Scientist: A tyrosine stands out from one helix of this target, with an arginine a turn further along. The protein is a nuclear pore complex subunit from Bacteroidota, and its sequence is: MVYPEKYIKEISKRTPWIILEPGKLFIMGRSIPENPGDFYRPLQAWITDYTQKYRGSTKIILGFEYINTASMKWIYTILREMSQVKEFARDATITWYYEEGDEDMKDLGLILKSLVVSTFTMIEVEEMDKGRYEMVLAARK

The starting design, a 67-residue minibinder, is: MDIDKLTSDELIQKIADLYAQSGIKFDKESLFGFTIEELQIYVKVLIKAVARDRAFKKNGSYYKKKQ

How do they fit together?

Colleague: All the structures and binding outcomes here are computed predictions, not measurements. The binder's second helix lies across the target's Met72, Tyr76 and Ile111, and reaches an acidic patch formed by the target's Asp102, Asp104 and Asp107. Each variant is compared with the incumbent, the best design so far.

Scientist: What is the binding consequence of p.Phe34Glu with p.Lys65His?

Colleague: Reduced binding is predicted, so the starting design stays. The binder's loop residue Phe34 lies against the target's Tyr76 and Arg80. Glutamate keeps both contacts and adds a hydrogen bond and a salt bridge, while the binder's His65 newly touches the target's Asp102. Those gains don't explain the decline, though burying a charge in place of a ring may be costly.

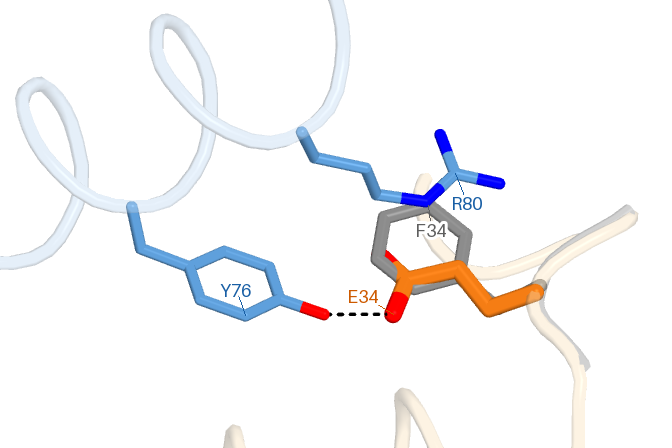
The p.Phe34Glu site beside the target's Tyr76 and Arg80, with the old side chain gray, the new one orange and target residues blue. The close-ups each come from a single predicted structure, whose polar contacts are dashed; some don't hold up in repeat predictions, and the text doesn't count them.

Scientist: What would you expect from p.Phe56Tyr with p.Tyr62Phe?

Colleague: Expect roughly unchanged binding, and the same incumbent. Binder position 56, in the second helix, still rests on the target's Tyr66, while loop position 62 now only grazes it. Both remain aromatic, which may be why exchanging a hydroxyl matters little.

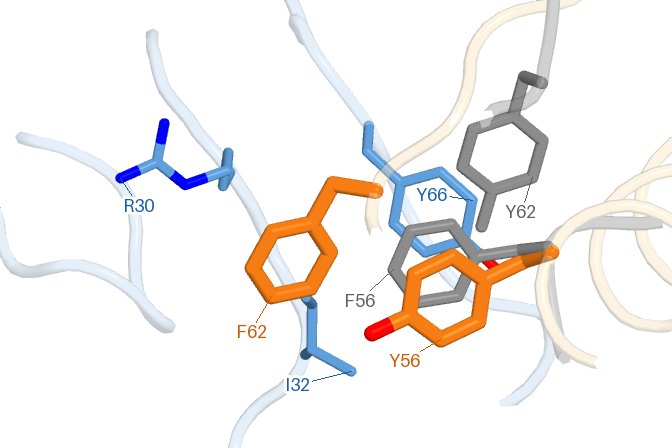
The p.Tyr62Phe and p.Phe56Tyr sites near the target's Arg30, Ile32 and Tyr66, with the old binder overlaid on the new pose.

Scientist: Is p.Ser8Ile better, worse or the same?

Colleague: Better, by prediction, and it becomes the incumbent. Neither residue at this position in the binder's first helix makes lasting contact with the target. Elsewhere, the binder's Ser22 meets the target's Thr69, its Ile41 meets the target's Tyr76, and its Gly33 forms a backbone hydrogen bond with the target's Arg80. The effect seems indirect, perhaps through how the binder's helices settle.

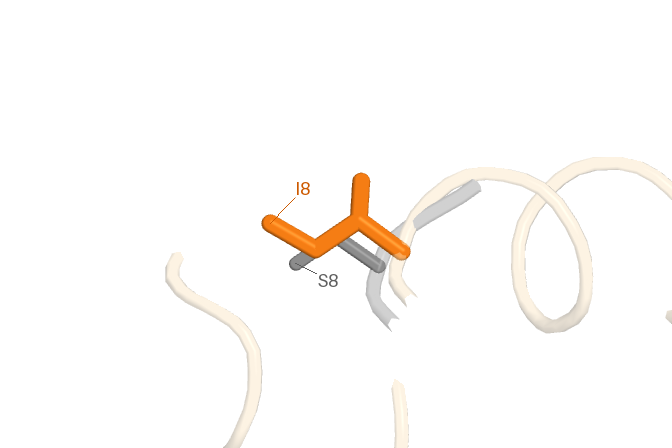
The p.Ser8Ile site, with no target residue near enough to draw.

Scientist: How would p.Val50Asp with p.Tyr62Asn change engagement?

Colleague: They greatly weaken modelled engagement and are discarded. Binder position 50, in the second helix, keeps its backbone hydrogen bond to the target's Thr69, but the binder's Ser22 and Ile24 lose that threonine. Position 62 lets go of the target's Tyr66. Either the lost ring or a charge in place of a nonpolar helix residue could be responsible.

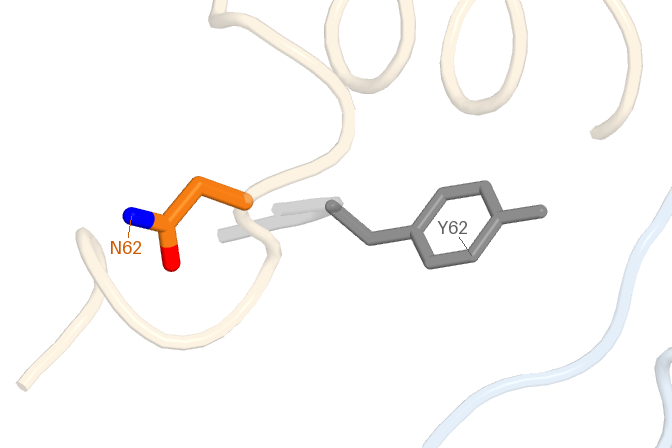
The p.Tyr62Asn site, with the old binder overlaid on the new pose and no target residue within drawing range.

Scientist: Sum up the effect of p.Gly33Tyr with p.Asp53Leu.

Colleague: Predicted binding is much reduced, so neither stays. The binder's Asp53, in the second helix, hydrogen-bonds to both the backbone and side chain of the target's Thr69, which a leucine side chain cannot do. In the binder's loop, Tyr33 loses glycine's backbone bond to the target's Arg80, and the pose shifts. Losing the threonine anchor is a plausible cause, but so is crowding the loop.

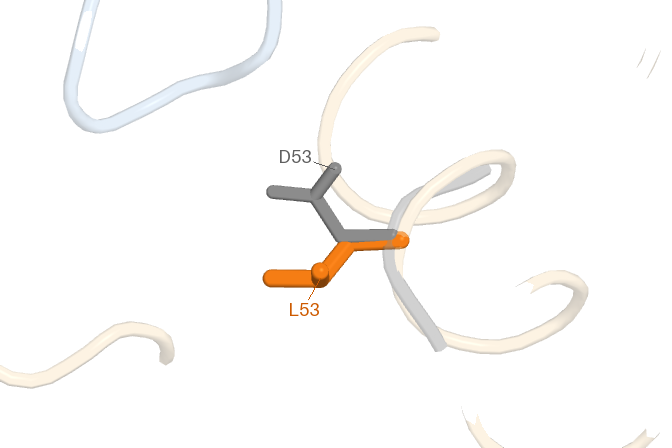
The p.Asp53Leu site, with the old binder overlaid on the new pose and no target residue close enough to show.

Scientist: What should I expect from p.Tyr42Asp with p.Lys66Arg?

Colleague: Expect much weaker binding, so the incumbent holds. The binder's Tyr42, in the second helix, lies against the target's Tyr76. With aspartate there, the binder docks differently, and position 42 hydrogen-bonds to the target's Thr69 instead. Binder position 66 has no stable partner before or after, so I suspect the missing ring.

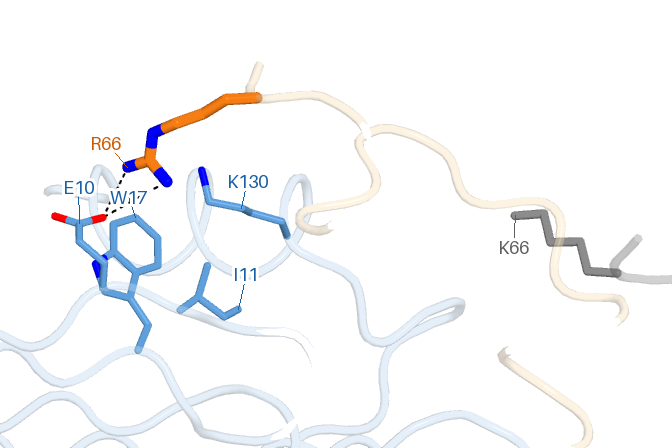
The p.Lys66Arg site near the target's Glu10, Ile11, Trp17 and Lys130, with the old binder overlaid on the new pose.

Scientist: How does p.Leu46Phe with p.Tyr63Asn compare?

Colleague: Far worse in the prediction, and both are dropped. In the binder's second helix, Phe46 presses on the target's Thr69 and Lys73, where leucine only brushed the threonine. In the binder's tail, Tyr63 covers the target's Glu99 and Asp102, whereas asparagine scarcely reaches the latter. The added bulk may fit poorly, or the tail may need its ring.

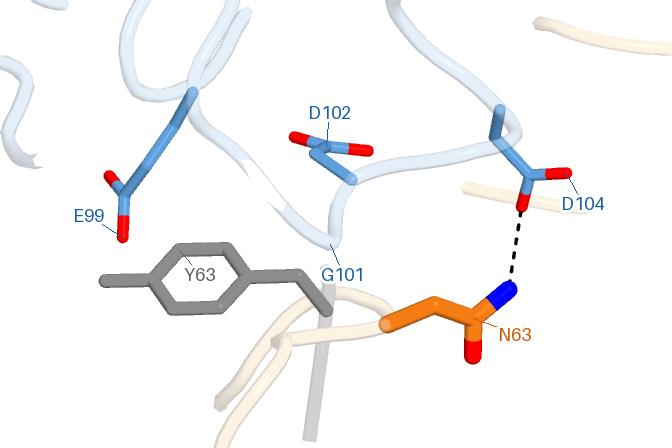
The p.Tyr63Asn site beside the target's Glu99, Gly101, Asp102 and Asp104.

Scientist: What would p.Tyr19Phe with p.Ala49Ser do to engagement?

Colleague: They strengthen predicted engagement, and both join the incumbent. In the binder's first helix, Phe19 adds the target's Thr69 to its existing contact with the target's Lys73. In the second helix, Ser49 hydrogen-bonds to that threonine, where alanine had a backbone bond and lay against it and the target's Met72. The pose shifts, bringing the binder's Phe26 onto the target's Tyr76 and its Asp27 into a salt bridge with the target's Arg80. Neither mutation can take the credit alone.

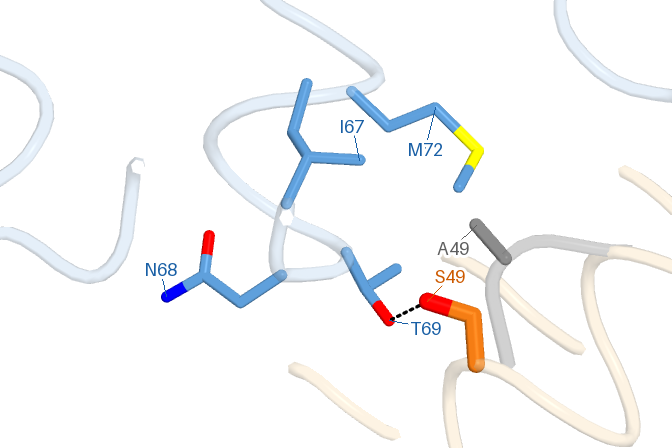
The p.Ala49Ser site among the target's Ile67, Asn68, Thr69 and Met72.

Scientist: What follows for binding from p.Lys25Gln with p.Ser49Thr?

Colleague: Predicted binding is essentially unaltered, so the incumbent remains. The binder's loop position 25 skims the target's Lys73 either way. The binder's Thr49 trades serine's hydrogen bond for packing against the target's Asn68, Thr69 and Met72. That bond therefore seems replaceable by the close fit of another small residue.

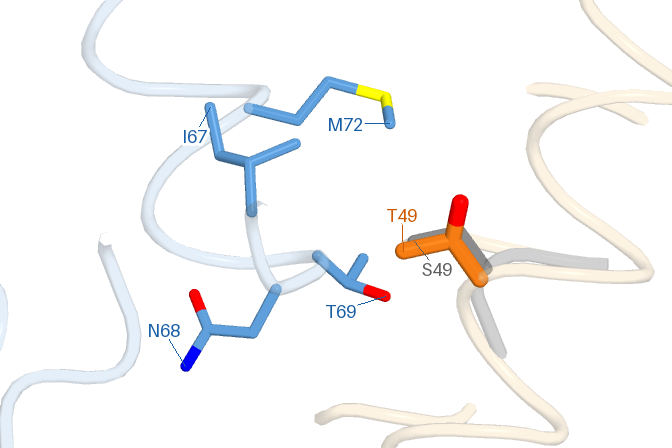
The p.Ser49Thr site among the target's Ile67, Asn68, Thr69 and Met72.

Scientist: What do you anticipate for p.Ser30His with p.Glu38Leu?

Colleague: The predicted binding is weaker, so we keep neither. The binder's loop residue Ser30 hydrogen-bonds to the target's Tyr76 through both backbone and side chain. Histidine keeps the backbone bond but turns its side-chain bond to the target's Arg80, which loses its salt bridge with the binder's Asp27. In the binder's second helix, Leu38 gives up glutamate's hydrogen bond to the target's Ser114. Either disturbance could matter.

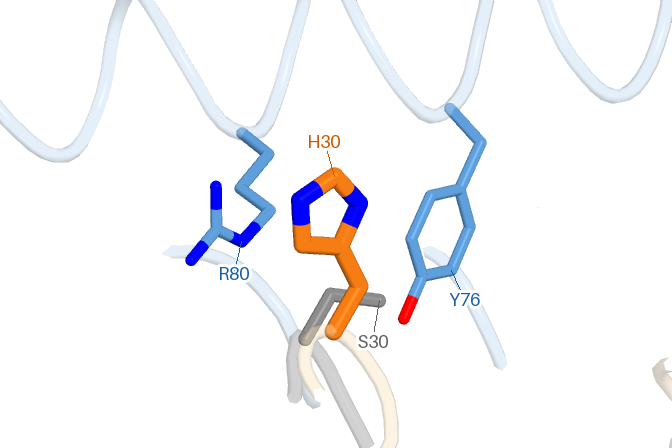
The p.Ser30His site beside the target's Tyr76 and Arg80.

Scientist: Is p.Glu38Gln with p.Lys64Asn better, worse or the same?

Colleague: About the same, as computed, so nothing carries forward. The binder's Gln38 preserves the hydrogen bond to the target's Ser114, suggesting that charge is unnecessary there. In the binder's tail, Asn64 forfeits lysine's salt bridge to the target's Asp102 at no evident cost, perhaps because water competes well for such peripheral charges.

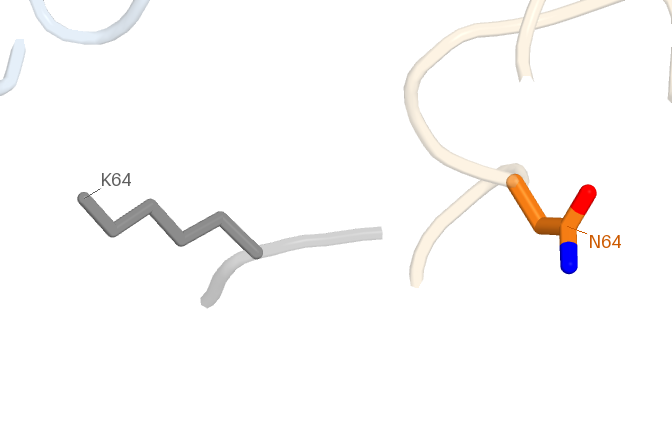
The p.Lys64Asn site, with the old binder overlaid on the new pose and no target residue near enough to draw.

Scientist: How would p.Ser30Met alter engagement?

Colleague: It weakens modelled engagement and is set aside. Methionine lies against the target's Tyr76, Thr77 and Arg80, but lacks serine's side-chain hydrogen bond to the tyrosine. As with histidine, the binder's Asp27 loses the target's Arg80. I infer that a small hydroxyl side chain serves the tyrosine while leaving room for that salt bridge.

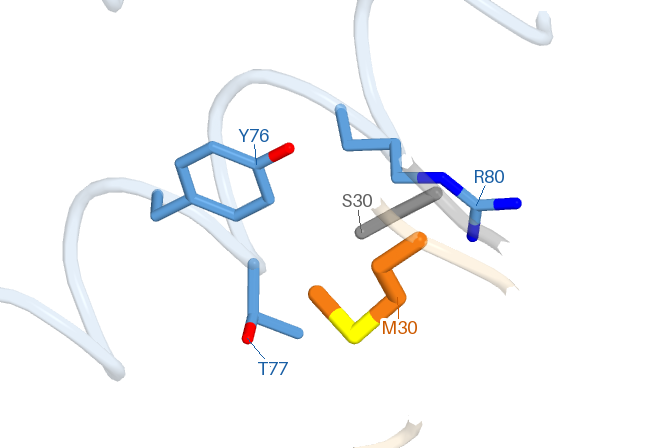
The p.Ser30Met site beside the target's Tyr76, Thr77 and Arg80.

Scientist: What is the consequence of p.Val50Pro?

Colleague: Sharply reduced binding is predicted, so valine stays. It has only a glancing contact with the target's Thr69, and proline has no persistent one, which seems too small a loss to explain this. Proline lacks the amide hydrogen a helix needs, so it probably distorts the stretch carrying the binder's Ser49 and Asp53. Aspartate, also a poor helix former, could act similarly.

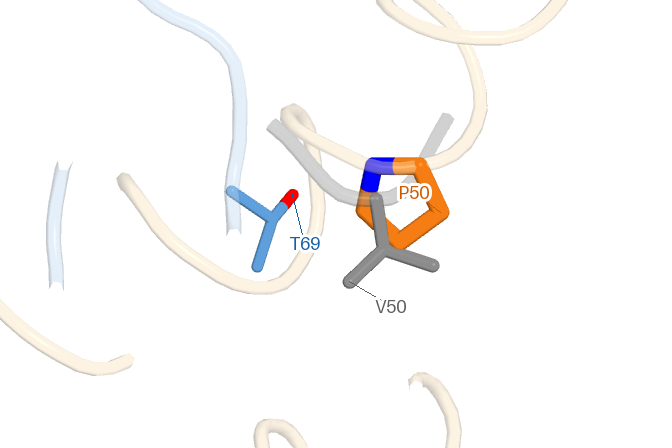
The p.Val50Pro site beside the target's Thr69.

Scientist: What would you expect from p.Asp27Thr with p.Lys64Leu?

Colleague: Expect weaker binding, probably, and no new incumbent. Two salt bridges go, from the binder's Asp27 to the target's Arg80 and from its Lys64 to the target's Asp102. The binder's Tyr62 also leaves the target's Tyr66. Since the variant with Asn64 tolerates losing the lysine's bridge, Asp27 is the likelier loss, although leucine could unsettle the tail.

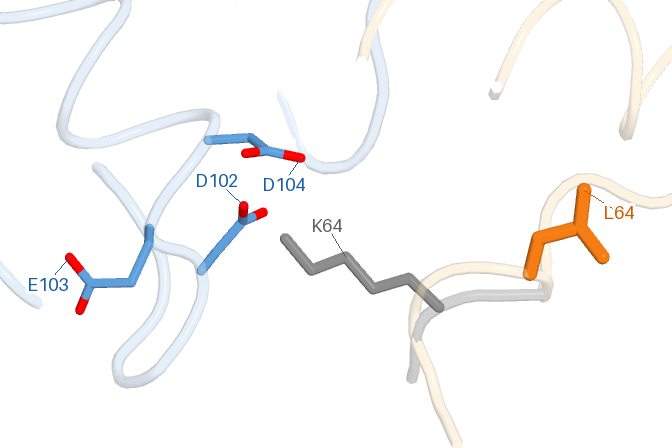
The p.Lys64Leu site near the target's Asp102, Glu103 and Asp104.

Scientist: Where does p.Lys48Gln stand against the incumbent?

Colleague: About level in predicted binding, so lysine remains. From the binder's second helix, glutamine still rests against the target's Asp104, though without the salt bridge. A long, neutral polar side chain apparently suffices at this acidic edge.

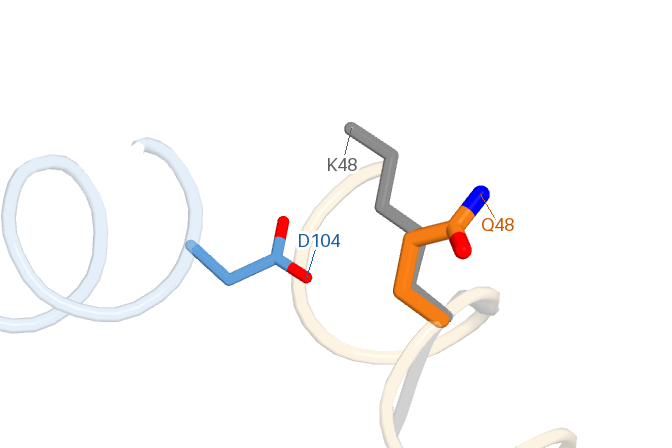
The p.Lys48Gln site beside the target's Asp104.

Scientist: How would p.Ile41Leu with p.Lys66Thr affect engagement?

Colleague: They leave modelled engagement about unchanged and aren't adopted. In the binder's second helix, Leu41 keeps isoleucine's contacts with the target's Asp107 and Ile111 and adds the target's Leu110. The binder's Thr66 just brushes the target's Asp104, where lysine had no regular partner. Either aliphatic shape seems to suit this largely nonpolar patch.

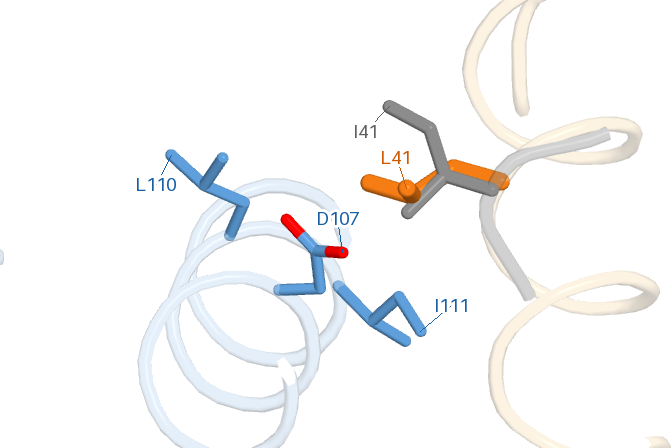
The p.Ile41Leu site against the target's Asp107, Leu110 and Ile111.

Scientist: Summarise p.Asp27Asn with p.Tyr42His.

Colleague: Predicted binding falls steeply, and both are discarded. The binder's neutral Asn27 loses the salt bridge to the target's Arg80. Its His42 still touches the target's Tyr76 and Ile111, but is smaller and more polar than tyrosine. The binder's Ser30 also loses its backbone bond to the target's Tyr76, and its Glu38 the bond to the target's Ser114. Both mutations may contribute.

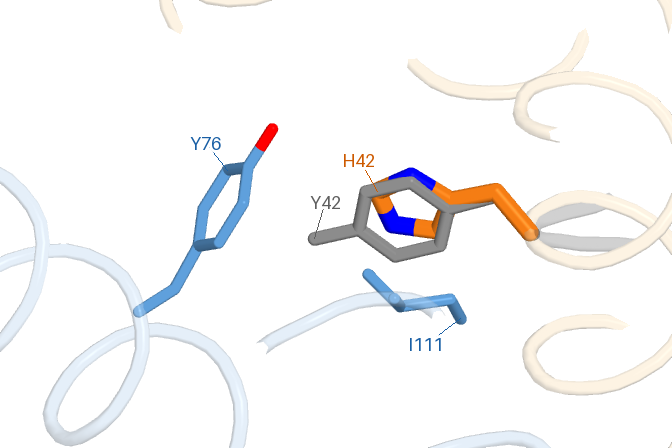
The p.Tyr42His site beside the target's Tyr76 and Ile111.

Scientist: What should we expect from p.Leu31Trp with p.Phe56Glu?

Colleague: Expect far weaker binding, so the incumbent stands. The binder's loop residue Leu31 lightly touches the target's Tyr76, and its Phe56 lies on the target's Arg14 and Ile32. The variant has no reliable predicted placement, so its contacts can't be read. Tryptophan might crowd the loop, or glutamate might be a poor substitute against isoleucine.

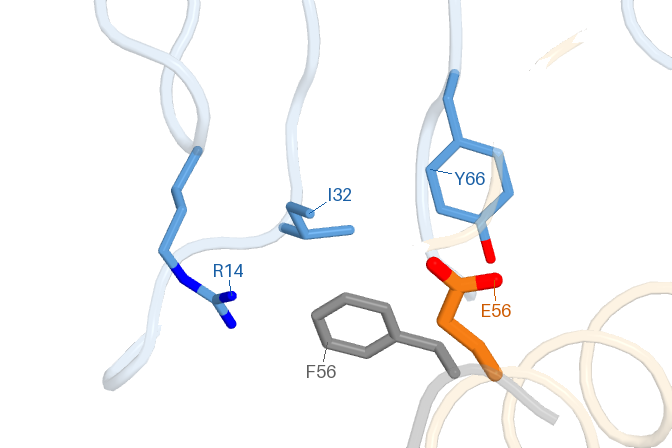
The p.Phe56Glu site with the target's Arg14, Ile32 and Tyr66.

Scientist: Is p.Ile24Val with p.Tyr42Phe better, worse or the same?

Colleague: Better, according to the prediction, and both are kept. The binder's loop residue Val24 retains the target's Ala70 and Lys73 but releases the target's Thr69, which the binder's Ser22 now touches. The binder's Phe42 keeps the target's Tyr76 and Ile111, and its Phe19 gains the target's Met72. A nonpolar ring at 42 fits the poor showing of aspartate and histidine, though no variant isolates that position.

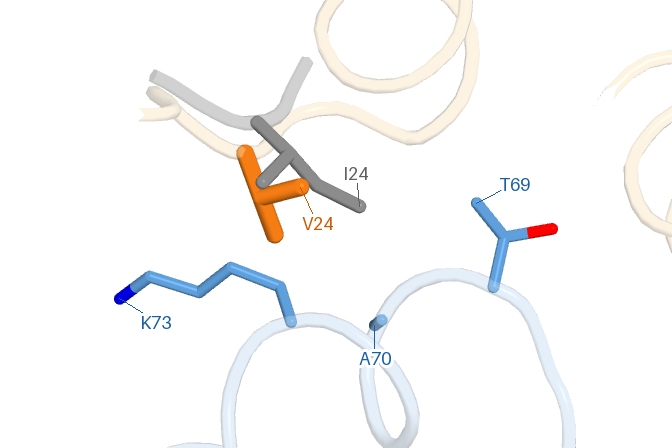
The p.Ile24Val site beside the target's Thr69, Ala70 and Lys73.

Scientist: Which design comes out best overall?

Colleague: That one, carrying p.Ser8Ile, p.Tyr19Phe, p.Ile24Val, p.Tyr42Phe and p.Ala49Ser. Its predicted binding is far better than the starting design's, and its interface is modelled confidently. Its sequence is: MDIDKLTIDELIQKIADLFAQSGVKFDKESLFGFTIEELQIFVKVLIKSVARDRAFKKNGSYYKKKQ

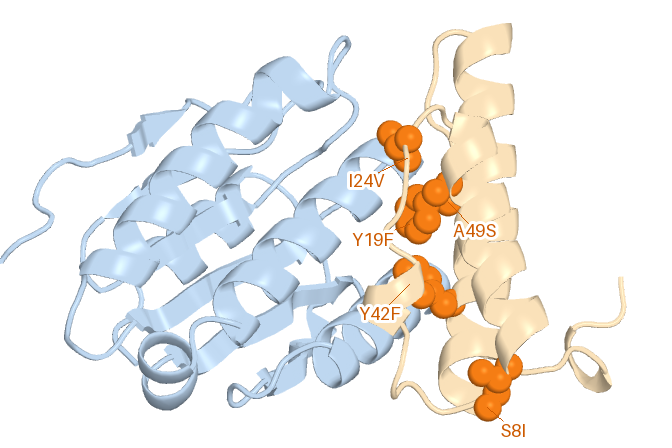
The whole final complex, with the target pale blue, the binder pale orange and side chains that differ from the start as orange spheres.

Scientist: So what does this target want from a binder?

Colleague: The predictions favor nonpolar cover for the target's Met72, Tyr76 and Ile111, supplied by phenylalanines at binder positions 19, 26, 34 and 42 and aliphatic residues at 41 and 45. They also favor rings at binder positions 56 and 62, near the target's Ile32. Around that core, they favor a small residue at binder position 49 and Asp53 facing the target's Thr69, Ser30 facing the target's Tyr76, and Asp27 facing the target's Arg80. Charge looks optional at binder positions 38, 48 and 64. They disfavor bulk at 30, proline at 50, and polar replacements for the core rings, though that last lesson rests on paired mutations.